# Reading the interface between a minibinder and an E2 ubiquitin-conjugating enzyme

The target, a eukaryotic E2 ubiquitin-conjugating enzyme: MTSSSATARKTLSKIACNRLQKELVEWQVNPPAGFKHKVTDNLQRWVIEVNGAAGTLYANETYQLQVDFPEHYPMEAPQVIFLPPAPLHPHIYSNGHICLDILYDSWSPAMTVGSICISILSMLSSSTVKQRPADNDRYVKNCRNGRSPKETRWWFHDDKV

The starting binder, 68 residues long: SESERERLAREIMELEDQIEMQKMLLMILKKQREEEGKGESGLERMLKEMHKELKEELAEVKRELAAQ

This is the structural model for those sequences.
């Protein structure tokens, strides 16, 4: 009964599908400098290779971002995390969660995956230290108690976070 | 009615735009995998199925407009 087409329609709206295909074309034609989209199995999950900028603490380092799109993207922010190993940074938790306001309460539908990537690279490039957030162990432990990357967005976006 | 015809015409334009975009994306992905010597990816298969469905939807909307 369940077909691949039915599954695709359940996980992304028509608006989200159209928007992501437009963004994917732009990434092929004019990718943001320092980033590479890696082919995945479906449109709703992107994996993006991030190259640390020269002259920063992250020069010559490569990391991977996983981007999961909600059904009503871009009205809702995508879930963005670093895949292991996550860069050592005061705003990046060891489980890959990223403390950056545009992913939560400062999200705007005008933002794109490209603009998110540029903001993340800017955040990395601005750091003068390589260390975890002070609350890293507590935060990661709370996530293991049933919290998900989506719930992390609620923490920063909603009043509770 | 004229309102219904206008709605259907806008829908046709939107579907045609989506189909053209999918053609471009499929062409780009095909070229990349051929350069890498790889077989068809899961993303390509999904997009091809979506493309086929959009073409069927376009044909249906065109028939509906012709019936107005």
């Amino acid at each position: 009964m369940t077909s691949s087409s039915a599954t695709a329609r359940k996980t992304l709206s028509k608006i989200a599908c159209n928007r992501l295909q437009k963004e994917l074309v732009e990434w092929q034609v004019n990718p943001p400098a320092g980033f590479k989209h890696k082919v995945t199995d479906n449109l709703q999950r992107w994996v993006i290779e991030v190259n640390g900028a020269a002259g920063t603490l992250y020069a010559n380092e490569t990391y991977q971002l996983q981007v999961d799109f909600p059904e009503h993207y871009p009205m809702e922010a995508p879930q963005v995390i670093f895949l292991p190993p996550a860069p050592l940074h005061p705003h990046i938790y060891s489980n890959g969660h990223i403390c950056l306001d545009i992913l939560y309460d400062s999200w705007s539908p005008a933002m794109t995956v490209g603009s998110i990537c540029i903001s993340i690279l800017s955040m990395l490039s601005s750091s003068t230290v390589k260390q975890r957030p002070a609350d890293n162990d507590r935060y990661v432990k709370n996530c293991r108690n049933g919290r998900s990357p989506k719930e992390t967005r609620w923490w920063f976006h909603d009043d509770k976070v | 009615s004229e309102s219904e015809r206008e709605r259907l015409a806008r829908e046709i334009m939107e579907l045609e735009d989506q189909i053209e975009m999918q053609k471009m994306l499929l062409m780009i992905l095909k070229k990349q995998r051929e350069e890498e010597g790889k077989g068809e990816s899961g993303l390509e298969r999904m997009l091809k199925e979506m493309h086929k469905e959009l073409k069927e939807e376009l044909a249906e909307v065109k028939r509906e407009l012709a019936a107005q």

The site combines a target helix, presenting residues from Lys14 to Val29, with a loop from Val39 to Gln44. The binder's first helix lies along the target helix, while its second spans both helix and loop. Both chains have a Leu43, so watch which is meant.

All structures and outcomes here are computed predictions, and none has been confirmed by experiment.

## 1. Ala59→Met

Ala59→Met, in the binder's second helix, leaves predicted affinity about the same. Alanine has no steady target contact, and the methionine variant cannot be placed reliably, so nothing suggests that the longer side chain finds a partner. The starting design is retained.

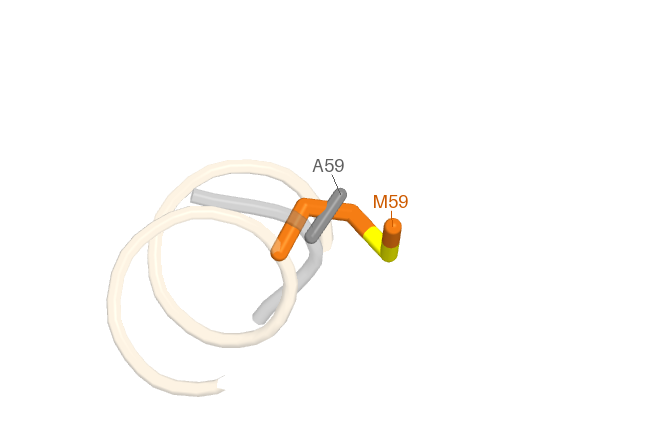
Ala59→Met, with the old side chain gray and the new one orange; target residues, otherwise blue, are too distant to draw. Each close-up shows one of several predicted models, with close polar atoms joined by dashes; the text counts only contacts that most of the models share.

## 2. Leu25→Phe

Leu25→Phe gives a poorer predicted binder and is dropped. This first-helix leucine rests against target Gln21, Leu24 and Val25, a largely nonpolar patch. An aromatic ring may be too bulky there, although the variant's position on the target is uncertain.

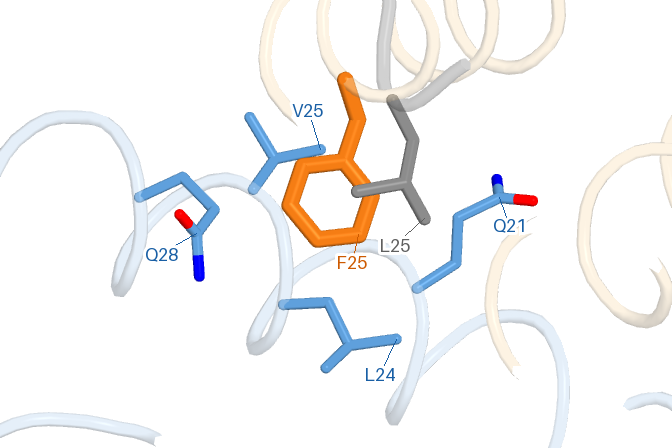
Leu25→Phe beside target Gln21, Leu24, Val25 and Gln28.

## 3. Leu43→Tyr

With binder Leu43→Tyr, the modelled interaction gets weaker. The leucine, early in the second helix, touches target Asn42 and Leu43 while its backbone hydrogen-bonds to that of target Asp41. Tyrosine's larger, more polar side chain might disturb this close approach, but no dependable structure shows how. Leucine stays.

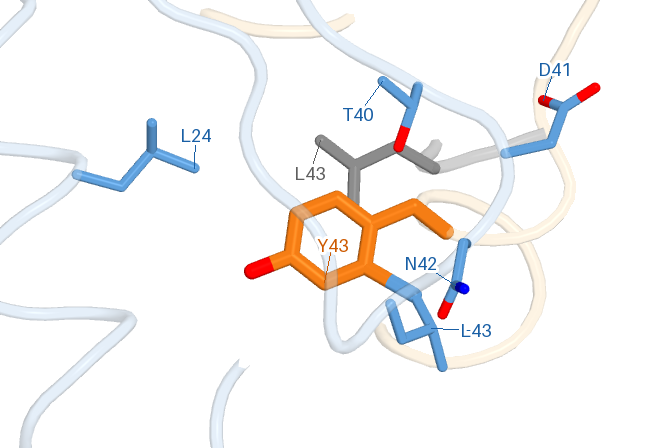
Binder Leu43→Tyr with target Leu24, Thr40, Asp41, Asn42 and Leu43.

## 4. Leu25→Met

Leu25→Met is inferior to the starting design by the score. Methionine is nonpolar and flexible, so greasiness alone seems insufficient to replace leucine against target Leu24 and Val25. Its own contacts remain unresolved, and it is not kept.

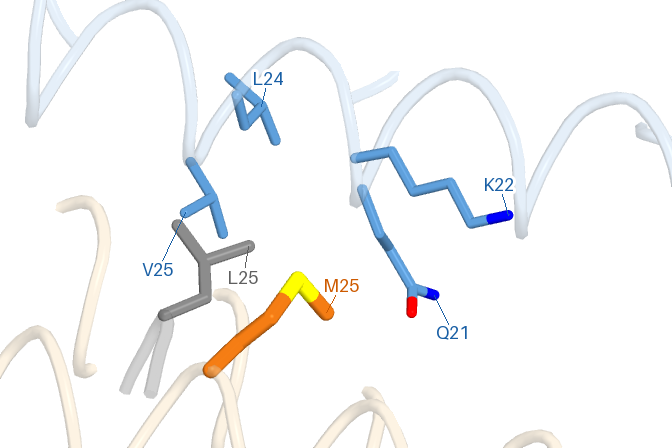
Leu25→Met near target Gln21, Lys22, Leu24 and Val25.

## 5. Gln22→Tyr

Predicted affinity is lower with Gln22→Tyr, so glutamine remains. From the first helix, it both touches and hydrogen-bonds to target Gln21. A rigid phenol probably struggles to reproduce this pairing of amides, though the variant's placement is too doubtful to tell.

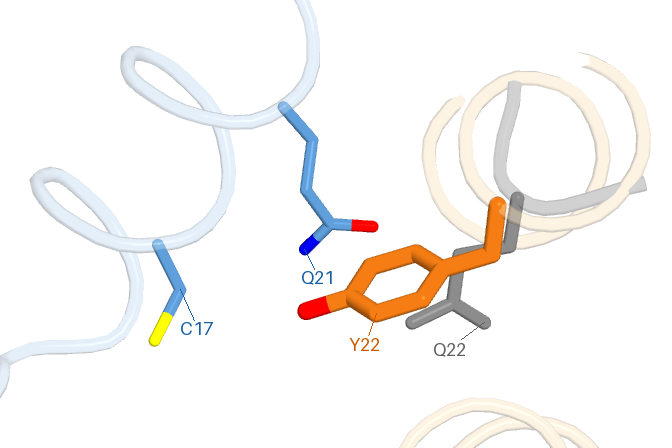
Gln22→Tyr, laid onto the earlier design's pose, with target Cys17 and Gln21.

## 6. Leu25→Ile

Leu25→Ile makes a poorer predicted binder, leaving the starting design ahead. Isoleucine matches leucine in size but branches nearer the backbone. No trustworthy arrangement emerges, yet together with phenylalanine and methionine, it suggests that the patch at target Gln21, Leu24 and Val25 prefers leucine's particular shape.

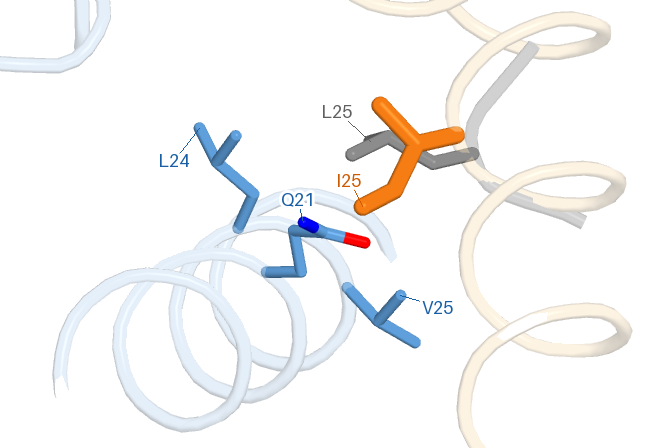
Leu25→Ile facing target Gln21, Leu24 and Val25.

## 7. Met46→Gln

With Met46→Gln, the modelled interaction gets far stronger, making this the best design so far. Glutamine preserves methionine's contacts from the second helix to target Asn42 and Leu43, and adds a hydrogen bond to the latter's backbone. Nearby, binder Leu43 gains contact with target Val39 and a backbone hydrogen bond with target Thr40.

Loops often expose backbone groups that an amide can satisfy. Doing so here plausibly seats this end of the helix more snugly.

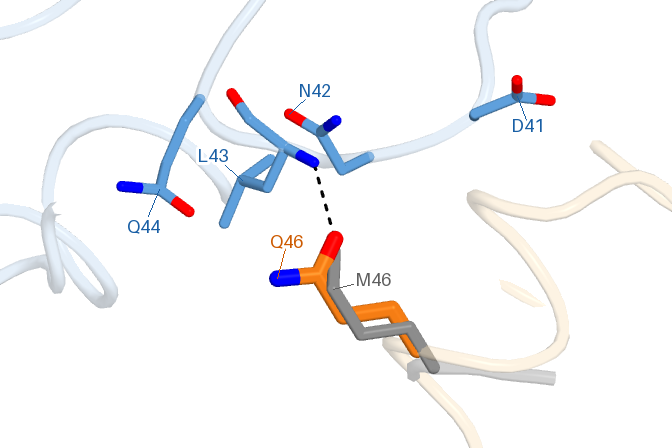
Met46→Gln beside target Asp41, Asn42, Leu43 and Gln44.

## 8. Gln46→Val

Gln46→Val is far inferior by the score, and glutamine is kept. Valine touches target Ser5 in place of Asn42 and Leu43, and its short, nonpolar side chain cannot hydrogen-bond. Binder Leu43 also loses its backbone bond to target Asp41. A new contact between binder Met21 and target Asn18 apparently cannot offset the looser hold on the loop.

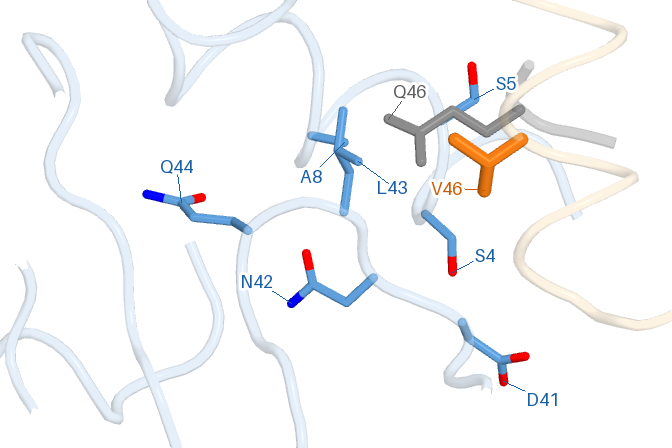
Gln46→Val with target Ser4, Ser5, Ala8 and the loop from Asp41 to Gln44.

## 9. Leu54→Tyr

Leu54→Tyr yields a better predicted binder and is carried forward with Gln46. Leucine has no consistent partner, whereas tyrosine reaches from the second helix to target Lys14 and Asn18, hydrogen-bonding to the asparagine. Binder Met50 also gains contacts with target Gln21 and Leu43. A broad ring with a polar tip seems well suited to this polar stretch.

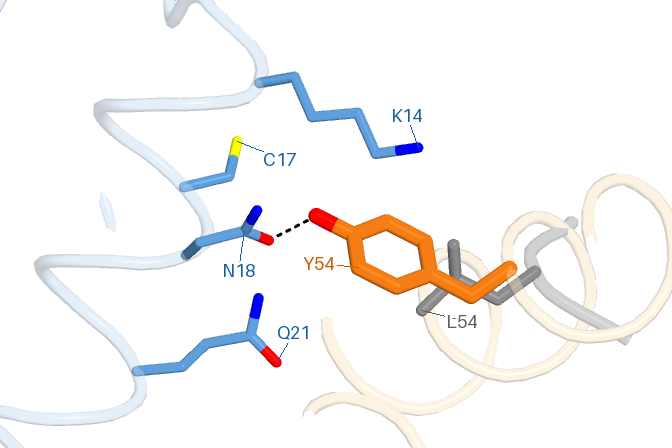
Leu54→Tyr near target Lys14, Cys17, Asn18 and Gln21.

## 10. Gln18→Glu

Predicted affinity is essentially unchanged by Gln18→Glu, which is not adopted. Both residues reach from the first helix to target Asn18, and glutamate adds a hydrogen bond to it. The cost of taking a charged group away from water may cancel that gain.

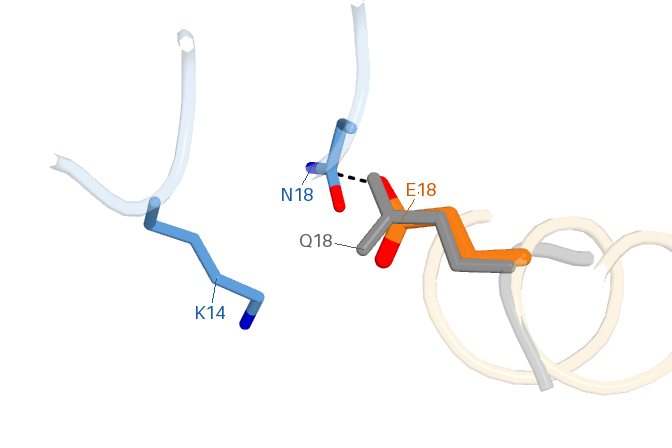
Gln18→Glu with target Lys14 and Asn18.

## 11. Leu43→His

Binder Leu43→His makes the modelled interaction much weaker and is discarded. Leucine nestles against target Val39, Asn42 and Leu43, with backbone bonds to target Thr40 and Asp41. Histidine touches Thr40 and hydrogen-bonds to Asp41, but the binder sits differently and leucine's packing is gone. As with tyrosine, a polar ring appears to fit poorly here.

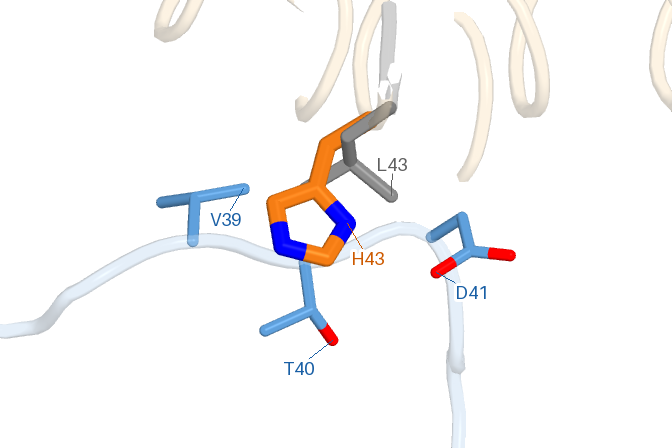
Binder Leu43→His with target Val39, Thr40 and Asp41, the old binder laid onto the new pose.

## 12. Leu15→Arg/Met21→Arg/Leu25→Met/Ile28→Val

Predicted affinity is far lower with Leu15→Arg/Met21→Arg/Leu25→Met/Ile28→Val, and none of these first-helix substitutions is kept. Beforehand, Leu15 grazes target Lys14, Met21 meets target Gln21 and Lys22, Leu25 covers its nonpolar patch, and Ile28 touches target Gln28.

The variant has no reliable placement. Arginines near target lysines may be repelled, valine has less reach, and Leu25→Met is unfavorable alone in the starting design, but their shares of the loss cannot be separated.

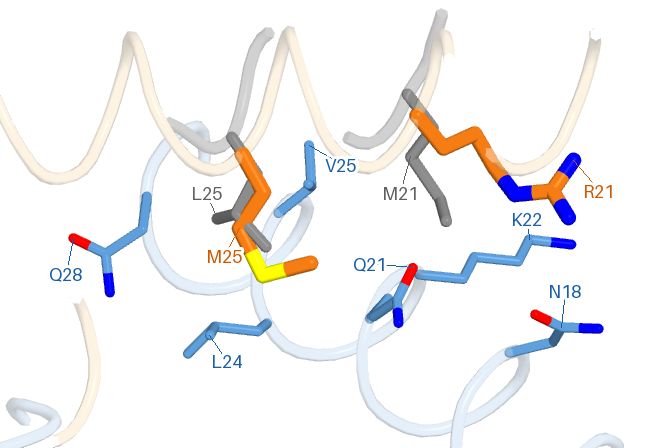
Leu25→Met and Met21→Arg with target Asn18, Gln21, Lys22, Leu24, Val25 and Gln28.

## 13. Gln32→Lys

Gln32→Lys is superior by the score and joins Gln46 and Tyr54 in the best design so far. Late in the first helix, glutamine only brushes target Gln28 and Val39. Lysine hydrogen-bonds to both the backbone and side chain of Gln28, and binder Leu29 now touches that residue too. Lysine's longer reach probably helps.

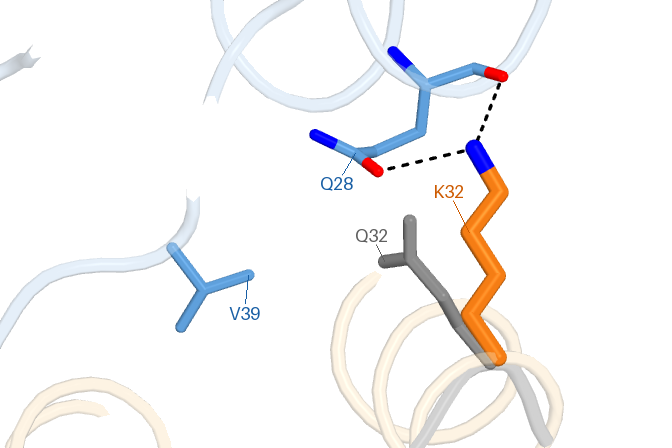
Gln32→Lys beside target Gln28 and Val39.

## 14. Gln46→Met

Gln46→Met restores the starting residue and gives a poorer predicted binder. Methionine still lies against target Asn42 and Leu43, but lacks glutamine's hydrogen bonds to the target Leu43 backbone and, in this background, target Gln44. That supports the inference that the amide matters, and Gln46 stays.

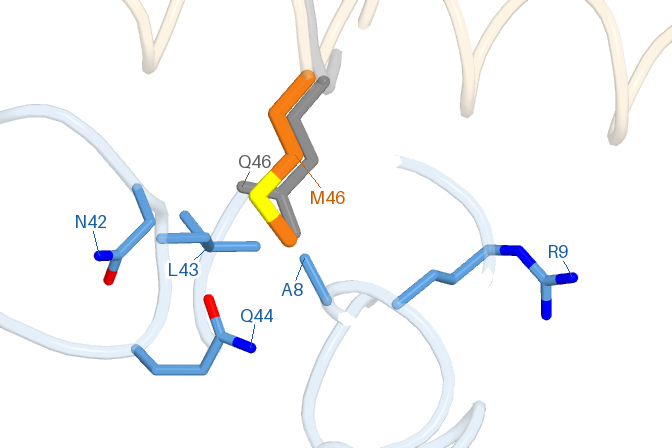
Gln46→Met with target Ala8, Arg9, Asn42, Leu43 and Gln44.

## 15. Met13→Glu/Gln18→Asp/Met50→Ile/Glu64→Arg

The modelled interaction gets stronger with Met13→Glu/Gln18→Asp/Met50→Ile/Glu64→Arg, and all four are carried forward. Binder positions 13 and 64 have no steady target contact before or after. Asp18 hydrogen-bonds to target Asn18, which glutamine simply touches. Ile50 keeps methionine's contact with target Cys17 but trades target Gln21 and Leu43 for Ala8 and Arg9.

Binder Gln46 and Glu53 also gain hydrogen bonds to the backbone of target Ala8, with Glu53 resting against that residue. Engaging this N-terminal segment may explain the gain, but no single substitution can be credited.

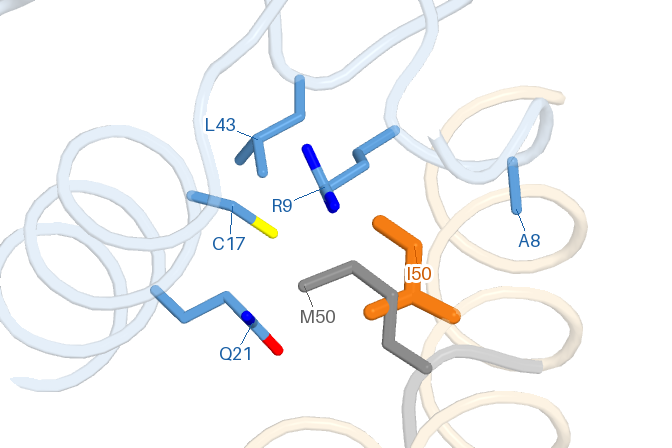
Met50→Ile among target Ala8, Arg9, Cys17, Gln21 and Leu43.

## 16. Glu16→Gln

Glu16→Gln is about level with the best design so far by the score, so glutamate remains. Neither residue consistently reaches the target from this first-helix position, which probably explains why removing the charge matters little.

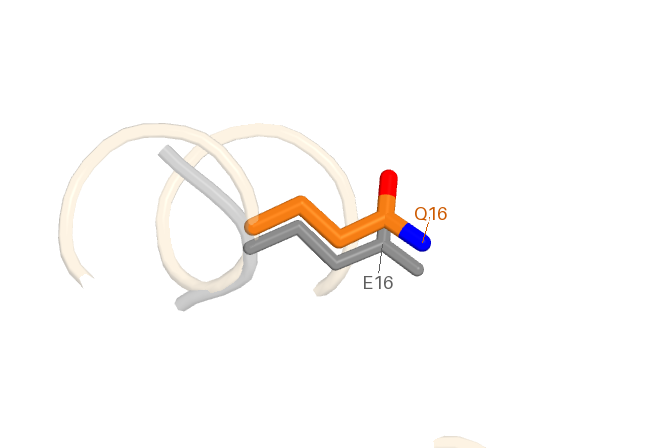
Glu16→Gln, with no target residue near enough to draw.

## What this target wants from a binder

Design 15 is the best overall, a far better predicted binder than the start. It carries Met13→Glu/Gln18→Asp/Gln32→Lys/Met46→Gln/Met50→Ile/Leu54→Tyr/Glu64→Arg.

Its sequence: SESERERLAREIEELEDDIEMQKMLLMILKKKREEEGKGESGLERQLKEIHKEYKEELAEVKRRLAAQ

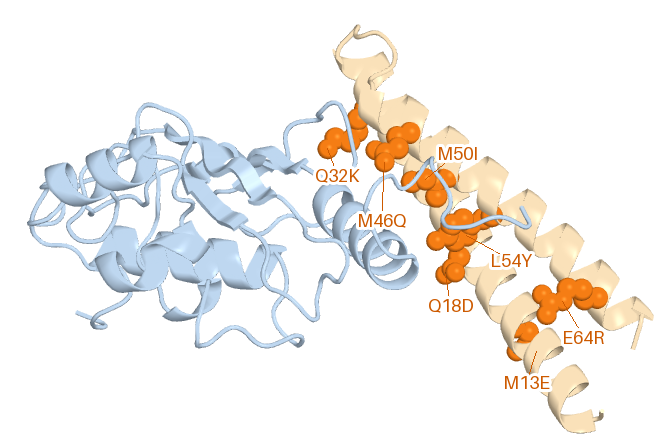
The final complex, with the target pale blue, the binder pale orange and side chains that differ from the start as orange spheres.

The predictions favor two binder leucines: Leu25 against target Leu24 and Val25, and Leu43 against the loop, where the two backbones pair. Around them, they favor well-placed hydrogen-bonding side chains: Gln46 for the loop backbone, Gln22 for target Gln21, Lys32 for target Gln28 and Tyr54 for target Asn18. Binder Asp18, Ile50 and the salt bridge from Glu57 to target Lys14 belong to the best interface, though none is tested alone.

The predictions argue against phenylalanine, methionine or isoleucine at binder position 25, polar rings at 43, tyrosine at 22, and nonpolar replacements for the amide at 46.